A nanobody against Clostridial hydrophobic W

The surface our binder covers is a set of strands and neighbouring loops on Clostridial hydrophobic W, a Streptomyces protein, where cysteine, methionine and valine side chains lie among polar ones. The binder is a 112-residue nanobody. All structures and outcomes here come from computation, and nothing has been measured.

Target, possibly one domain of the protein: MYKRASLVGAAALTAVAFTAPVAQAAEPAQTGTTAITRAMPDGELQADGSTRYGQGVSLAEAIKAERARLGKSTAAARSVCYRAHVAGLGWQAVVCNGGTAGTEGQSRAMEALEVAVGGAGEFCVNAHLRNIGWQAEAYCANDGGTVRVGTVGQARPMEAVMIGVSSGAVKGRAHVQNIGWLAPQDDAVITLGTTAQTRNLEAVRIWL

Starting nanobody: EVQLVESGGGLVQAGGSLRLSCVASGITLEKHYIAWYRQPPGNERDWVATIFMRLIRYADSVKGRFTVSRDNAKNTLYLQMNSLEPEDTATYYCWDKQSNIWGQGTLVTVSS

Folding the sequences together gives this model.
């Protein structure tokens, strides 16, 4: 009696109402050296179409640079950039368009995720957190805006992330504790990770 | 335990309107990806509309005639159906993607 509902393993869900603040601050722990000659962030394009940005490049800078880079080619102008806050490591550098955020094979939970989307309209993100469930408020932004889900400084693992876009599809994969990489998802709204299994979300790849 | 209960179906003449409700328990609809589907007599279930937070999408066949809304205080999703046509005759269901739970359905019959 259902179409498109062929996913396996979802358990019953309980959600808790939480509101997280928007916007994120500048990176801490810089040496204090400023290189003004590096005003243009430079993403390193990989063979699979993903990009990586250097440490210290903000999510807002990366999505803007990624949009500008794509506007110089015949490729689609759609892009997604994100970075993970990882247990024991803090915030990682920004990756885009299929790059891996988080870690593999280190038994480290993702605790928070920041996301920016360009060329896909409005987008929304929610997170399923250990002992809380889905957060109370969905985080949405207009095209080119940024969203943070999860928590920082609370030693609270994320278990899953849901991401939706208003135009087209979003795609992704999750690396999950004691399972590894799950099958890719491709839909208007996707779920990366598991719920009700007490399994850490360890890494994600997201592309459009 | 997640439950979705549809109501508001009935018999209506072509050109008329109906509002369907989907009342949820065991989940907070605002945090979930919820869809309306319909199953015409003798046919497979067709997608009608989805809502995920502020993101709403409609099937082409219903755009401009159907509107989804959500009352968070009542944990209820609505489908306002206007300018109904005989082809809209179906059992209407709501579905929660995260729990993979369907409601029991509510029958809408549009007479010519």
């Amino acid at each position: 009696m259902y179409k498109r509902a062929s996913l396996v393993g979802a358990a019953a869900l309980t959600a808790v109402a939480f509101t997280a603040p928007v916007a994120q601050a500048a990176e801490p722990a810089q040496t204090g050296t400023t290189a003004i000659t590096r005003a243009m962030p430079d993403g390193e394009l990989q063979a699979d179409g993903s990009t990586r940005y250097g440490q210290g490049v903000s999510l807002a800078e990366a999505i803007k640079a990624e949009r500008a880079r794509l506007g110089k080619s015949t490729a689609a102008a759609r892009s997604v950039c994100y970075r993970a806050h990882v247990a024991g490591l803090g915030w990682q550098a920004v990756v885009c368009n299929g790059g891996t955020a988080g870690t593999e094979g280190q038994s480290r939970a993702m605790e928070a995720l920041e996301v920016a989307v360009g060329g896909a309209g409005e987008f929304c993100v929610n997170a399923h957190l250990r002992n809380i469930g889905w957060q109370a408020e969905a985080y949405c932004a207009n095209d080119g805006g940024t969203v943070r889900v999860g928590t920082v400084g609370q030693a609270r693992p994320m278990e899953a992330v849901m991401i939706g876009v208003s135009s087209g599809a979003v795609k992704g994969r999750a690396h999950v504790q004691n399972i590894g990489w799950l099958a890719p998802q491709d839909d208007a709204v996707i779920t990366l990770g598991t719920t009700a299994q007490t399994r850490n979300l360890e890494a994600v790849r997201i592309w459009l | 335990e997640v439950q979705l209960v549809e109501s508001g179906g009935g018999l209506v003449q072509a050109g008329g309107s109906l509002r369907l409700s989907c009342v949820a328990s065991g989940i907070t609809l605002e945090k979930h990806y919820i869809a309306w589907y319909r199953q015409p007599p003798g046919n497979e279930r067709d997608w009608v509309a989805t809502i995920f937070m502020r993101l709403i999408r409609y099937a082409d066949s219903v755009k401009g005639r159907f509107t989804v809304s959500r009352d968070n205080a009542k944990n209820t999703l609505y489908l306002q159906m206007n300018s109904l046509e005989p082809e809209d005759t179906a059992t209407y269901y709501c579905w929660d993607k995260q729990s993979n739970i369907w409601g029991q359905g509510t029958l809408v019959t549009v007479s010519s």

Residues are numbered sequentially along each chain, without an antibody scheme. Each step alters the nanobody and compares it with the baseline, the best design so far.

Step 1. We change phenylalanine 52 to tryptophan and arginine 57 to lysine, both in CDR2. Phe52 rests on the target's Cys124, Met162, Gly164 and Val189, while Arg57 hydrogen-bonds to the backbone of Val165 and Gly168. The pair ranks lower. The binder shifts, Trp52 reaches toward Asn126 and Ala138, and Lys57 bonds to the Ser166 backbone instead. Crowding or the lost bonds could be responsible, but we cannot separate the changes.

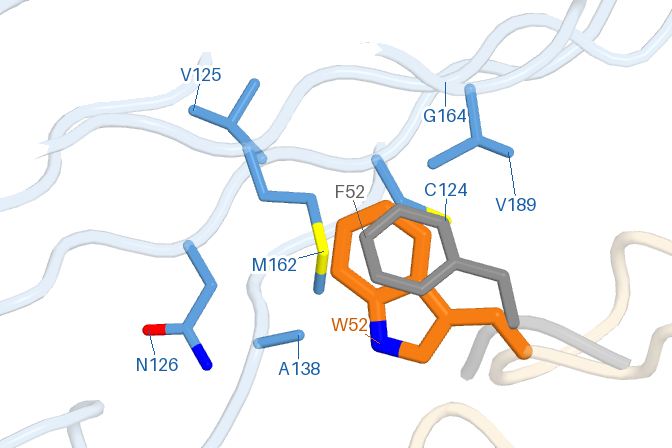
Phenylalanine 52 to tryptophan near Cys124, Met162 and Val189, with the old side chain gray, the new one orange and target residues blue. Here and below, any dashes link polar atoms that lie close in one sampled model; the text follows the consensus of the predictions, so the two can differ.

Step 2. Now arginine 57 goes to histidine. Besides its backbone bonds, the arginine touches the target's Ser167 and Ala188. The modelled interaction gets weaker. His57 keeps the Val165 bond but loses Gly168 as the binder moves, probably for lack of reach.

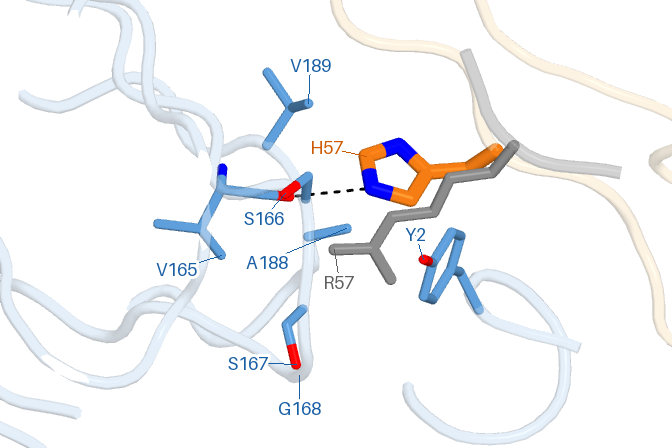
Arginine 57 to histidine, beside target Val165, Gly168 and Ala188.

Step 3. We change methionine 53 to lysine in CDR2, where it lies against the target's Cys124, Asn126, Ala138 and Cys140. This is a poorer predicted binder, with no reliable placement on the target. A charge likely sits badly on such a mostly nonpolar patch.

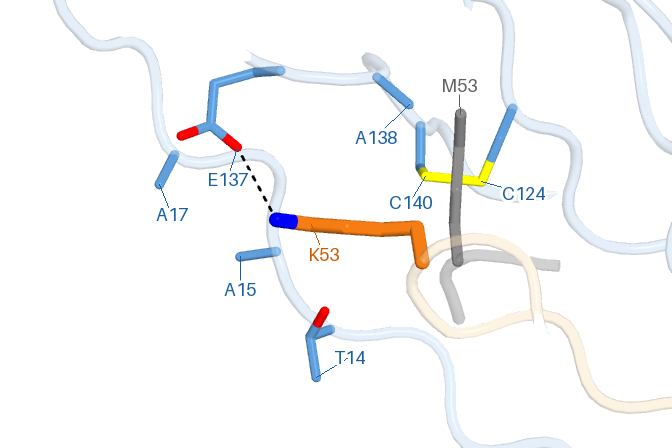
Methionine 53 to lysine, with target Cys124, Ala138 and Cys140.

Step 4. Isoleucine 27 to proline alters a CDR1 residue that has no consistent contact with the target. The variant ranks lower. Proline makes none either, yet the binder moves and its Lys31 leaves the target's Gln135. Local contacts don't explain this, though proline may reshape the loop.

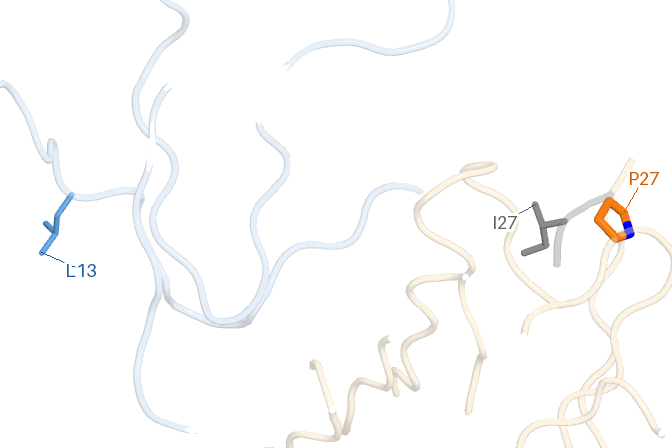
Isoleucine 27 to proline, with target Leu13.

Step 5. We combine phenylalanine 52 to leucine with arginine 54 to lysine. Phe52 covers the patch around the target's Met162, and Arg54, also in CDR2, touches Cys140 and forms a salt bridge with Glu122. The modelled interaction gets much weaker, and the binder's position becomes uncertain. Leucine lacks the flat ring and lysine the broad charged tip, and either loss might matter.

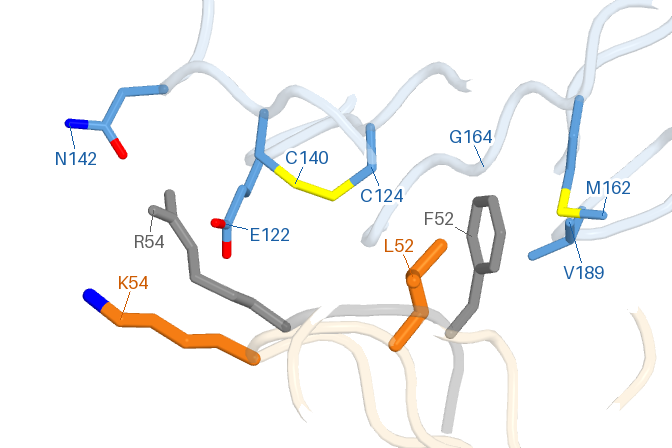
Phenylalanine 52 to leucine and arginine 54 to lysine, near target Glu122, Cys124 and Met162.

Step 6. In CDR3 we change glutamine 98 to methionine. The glutamine leans on the target's Trp134 and Met162. The result ranks far lower, without a dependable binding arrangement. Methionine is similar in length, so losing the polar tip may be the cause.

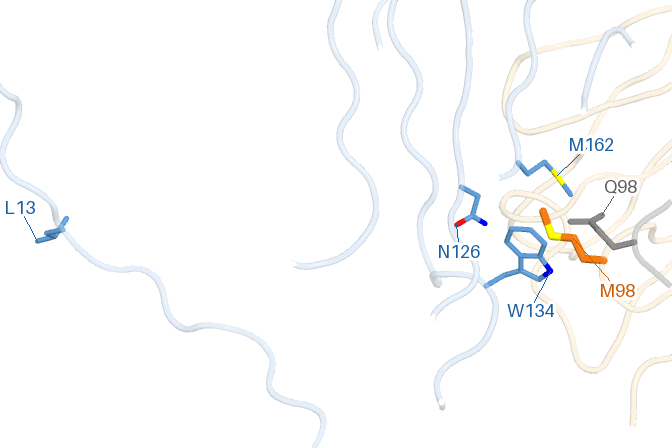
Glutamine 98 to methionine, beside target Trp134 and Met162.

Step 7. Tyrosine 33 to leucine replaces a CDR1 ring that sits on the target's Met162 and Val189. We get a poorer predicted binder. Leu33 touches the same residues from a shifted position, so the contacts say little, but a ring may cover them more fully.

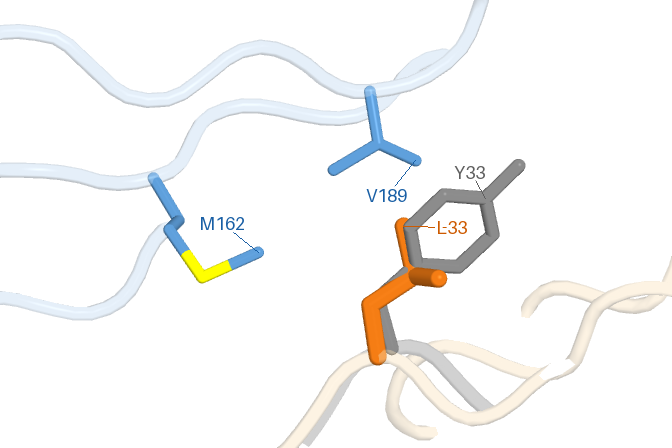
Tyrosine 33 to leucine, against target Met162 and Val189.

Step 8. We change glutamine 98 to threonine, again at the contact with the target's Trp134 and Met162. The modelled interaction gets much stronger, and this becomes the baseline. Thr98 only grazes those residues, but the binder resettles and its Tyr33 gains a hydrogen bond to the target's Asp187. The benefit may come from that new seating.

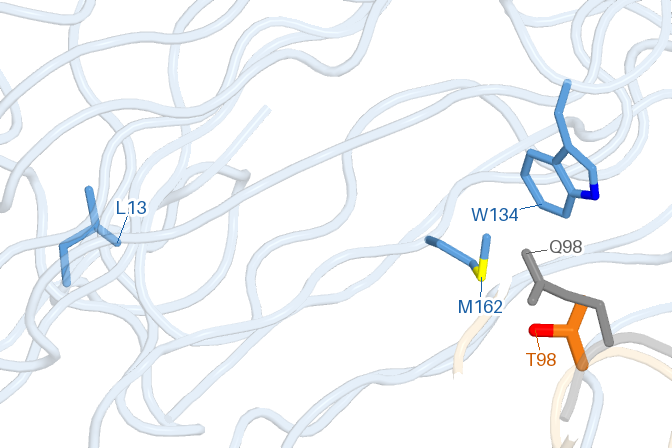
Glutamine 98 to threonine, near target Trp134 and Met162.

Step 9. With Thr98 in place, we change arginine 57 to tyrosine. The arginine still bonds to the target's Val165 and Gly168 backbone. This ranks far lower. Tyr57 keeps the Val165 bond and lies on Ala188 and Val189, but Gly168 is released. The target's Asp187 also loses its hydrogen bond with binder Tyr33 and its salt bridge with binder Lys97, apparently with too little in return.

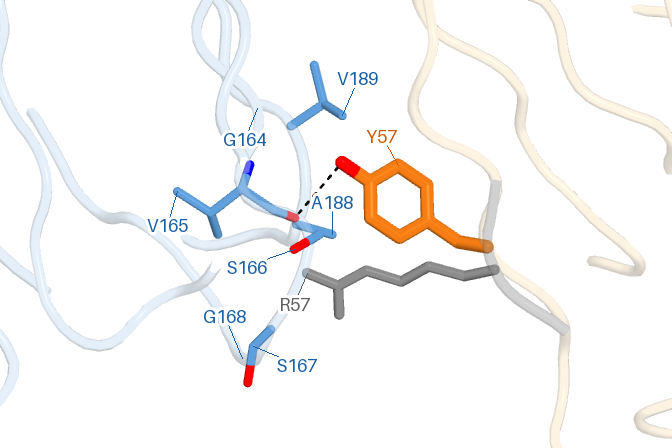
Arginine 57 to tyrosine, with target Val165, Gly168, Ala188 and Val189.

Step 10. We pair methionine 53 to proline with arginine 57 to tyrosine. Met53 spans the target's Cys124, Asn126, Ala138 and Cys140, and Arg57 holds the Val165 and Gly168 backbone. The design is a much poorer predicted binder. Pro53 misses Asn126, and the links to Gly168 and Asp187 disappear again. Tyrosine alone already costs a lot, so we learn only that proline does not rescue it.

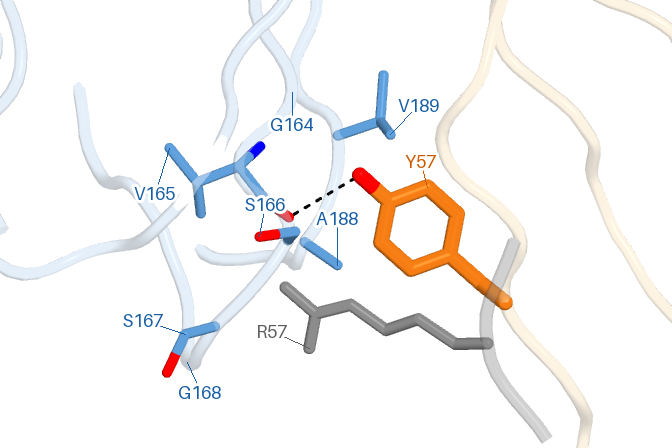
Arginine 57 to tyrosine in the Pro53 variant, near target Val165, Ala188 and Val189.

Step 11. We change phenylalanine 52 to histidine, over the target's Cys124, Met162, Gly164 and Val189. The variant ranks far lower and finds no convincing position. A smaller, polar ring probably suits this hydrophobic patch poorly.

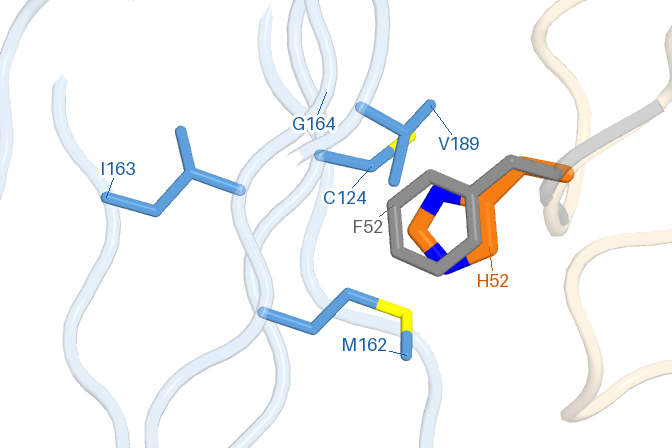
Phenylalanine 52 to histidine, among target Cys124, Met162 and Val189.

Step 12. Threonine 98 to leucine replaces a side chain that only brushes the target's Trp134 and Met162. The modelled interaction gets much weaker. Leu98 does press against both, but binder Tyr33 loses its bond to Asp187 and binder Met53 leaves Asn126. As with methionine, a purely nonpolar side chain seems unsuitable here.

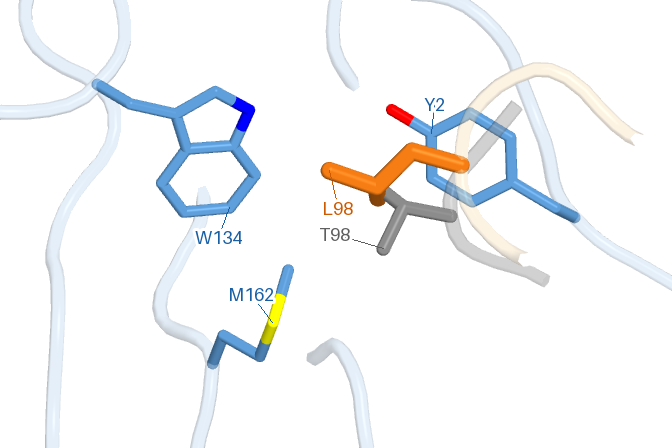
Threonine 98 to leucine, beside target Trp134 and Met162.

Step 13. We change lysine 31 to serine in CDR1, together with arginine 57 to tyrosine. Lys31 touches the target's Trp134 and Ala136 and bonds to the Trp134 backbone, while Arg57 bonds to Val165 and Gly168. The pair ranks higher, and both changes join the baseline. Ser31 hydrogen-bonds to the backbone of Gln135 and Ala136, and through its own backbone to Asn126. Tyr57 sits much as in step 9, and the Asp187 links are again lost. Since serine is the only difference from that step, it likely compensates by letting CDR1 fit closely against the target loop. We have no test of serine with Arg57.

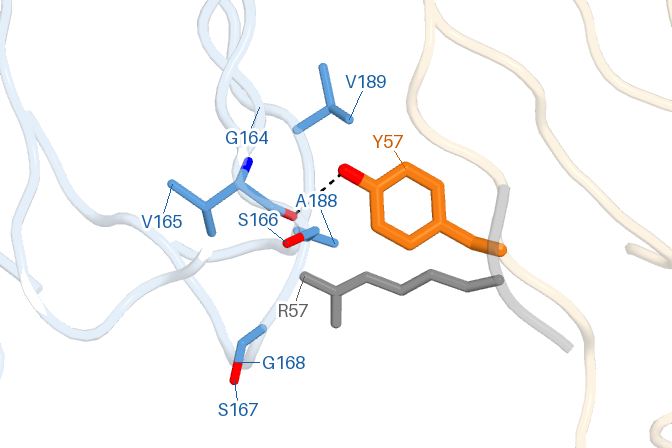
Arginine 57 to tyrosine in the Ser31 variant, near target Val165, Ala188 and Val189.

Step 14. We change threonine 98 to tyrosine. In the current baseline, the threonine touches the target's Trp134 and bonds to it through its own backbone. This is a better predicted binder, and we carry it forward. Tyr98 lies against Trp134 and Met162 and hydrogen-bonds to Asn126, while binder Ser31 gives up its bonds to Asn126 and Gln135. Tyrosine seems to offer nonpolar contact along with the polar group that methionine and leucine lack, although those were tried in earlier baselines.

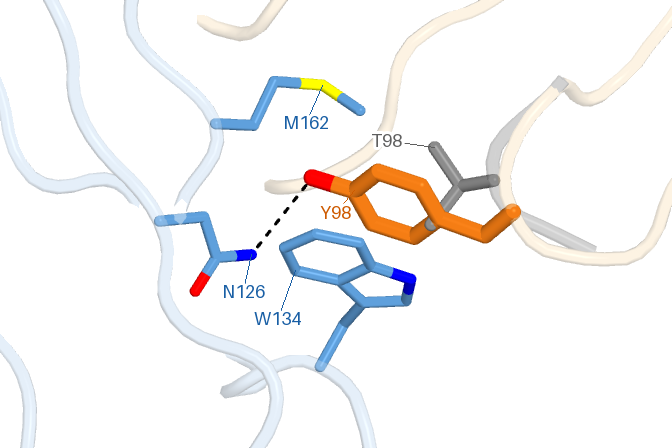
Threonine 98 to tyrosine near target Asn126, Trp134 and Met162, with the old binder laid onto the new pose.

Step 15. We change leucine 55 to methionine in CDR2. The leucine nestles between the target's Glu122 to Cys124 and Gly164 to Ser166. The variant ranks far lower, and its placement is unreliable. The site may need leucine's compact, branched shape.

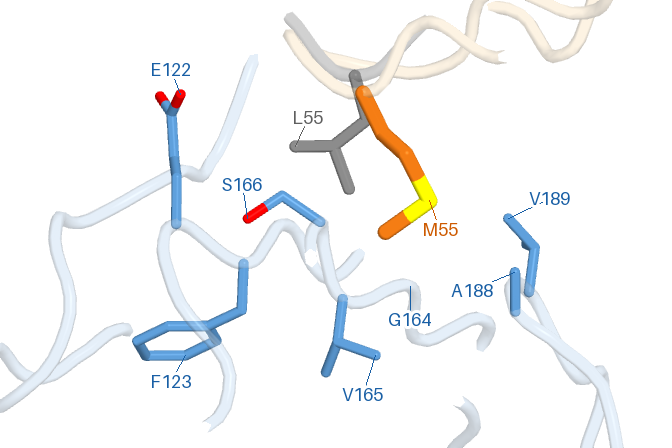
Leucine 55 to methionine near target Phe123 and Val165, with the variant laid onto the earlier design's pose.

The best design overall comes from step 14 and carries Ser31, Tyr57 and Tyr98. It ranks far higher than the start, and its interface is predicted with confidence.

Final nanobody: EVQLVESGGGLVQAGGSLRLSCVASGITLESHYIAWYRQPPGNERDWVATIFMRLIYYADSVKGRFTVSRDNAKNTLYLQMNSLEPEDTATYYCWDKYSNIWGQGTLVTVSS

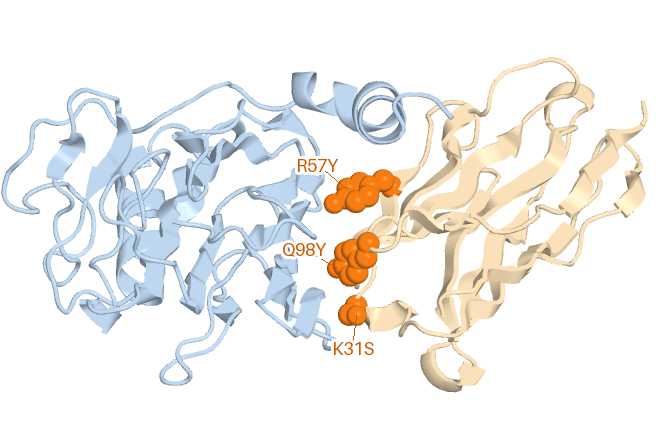
The final complex, with the target pale blue, the binder pale orange and side chains that differ from the start as orange spheres.

So what does this target want? The predictions favor a hydrophobic CDR2 core, with Phe52 over the target's Cys124, Met162 and Val189, Met53 against Ala138 and Cys140, and branched Leu55 between Phe123 and Val165. Binder Tyr33 adds a ring over Met162 and Val189, and binder Arg54 pairs with Glu122, though it was never changed alone.

Around that core, they favor hydrogen bonding: a small polar side chain at binder position 31 against the Ala136 backbone, a bond from position 57 to the Val165 backbone, and a hydroxyl-bearing residue at 98, with tyrosine reaching Asn126. Tyrosine at 57 is favored only in company with Ser31, and otherwise arginine does better.

In the binder, the predictions argue against a polar ring at 52, lysine at 53, methionine at 55, leucine at 33, proline at 27 and purely nonpolar side chains at 98.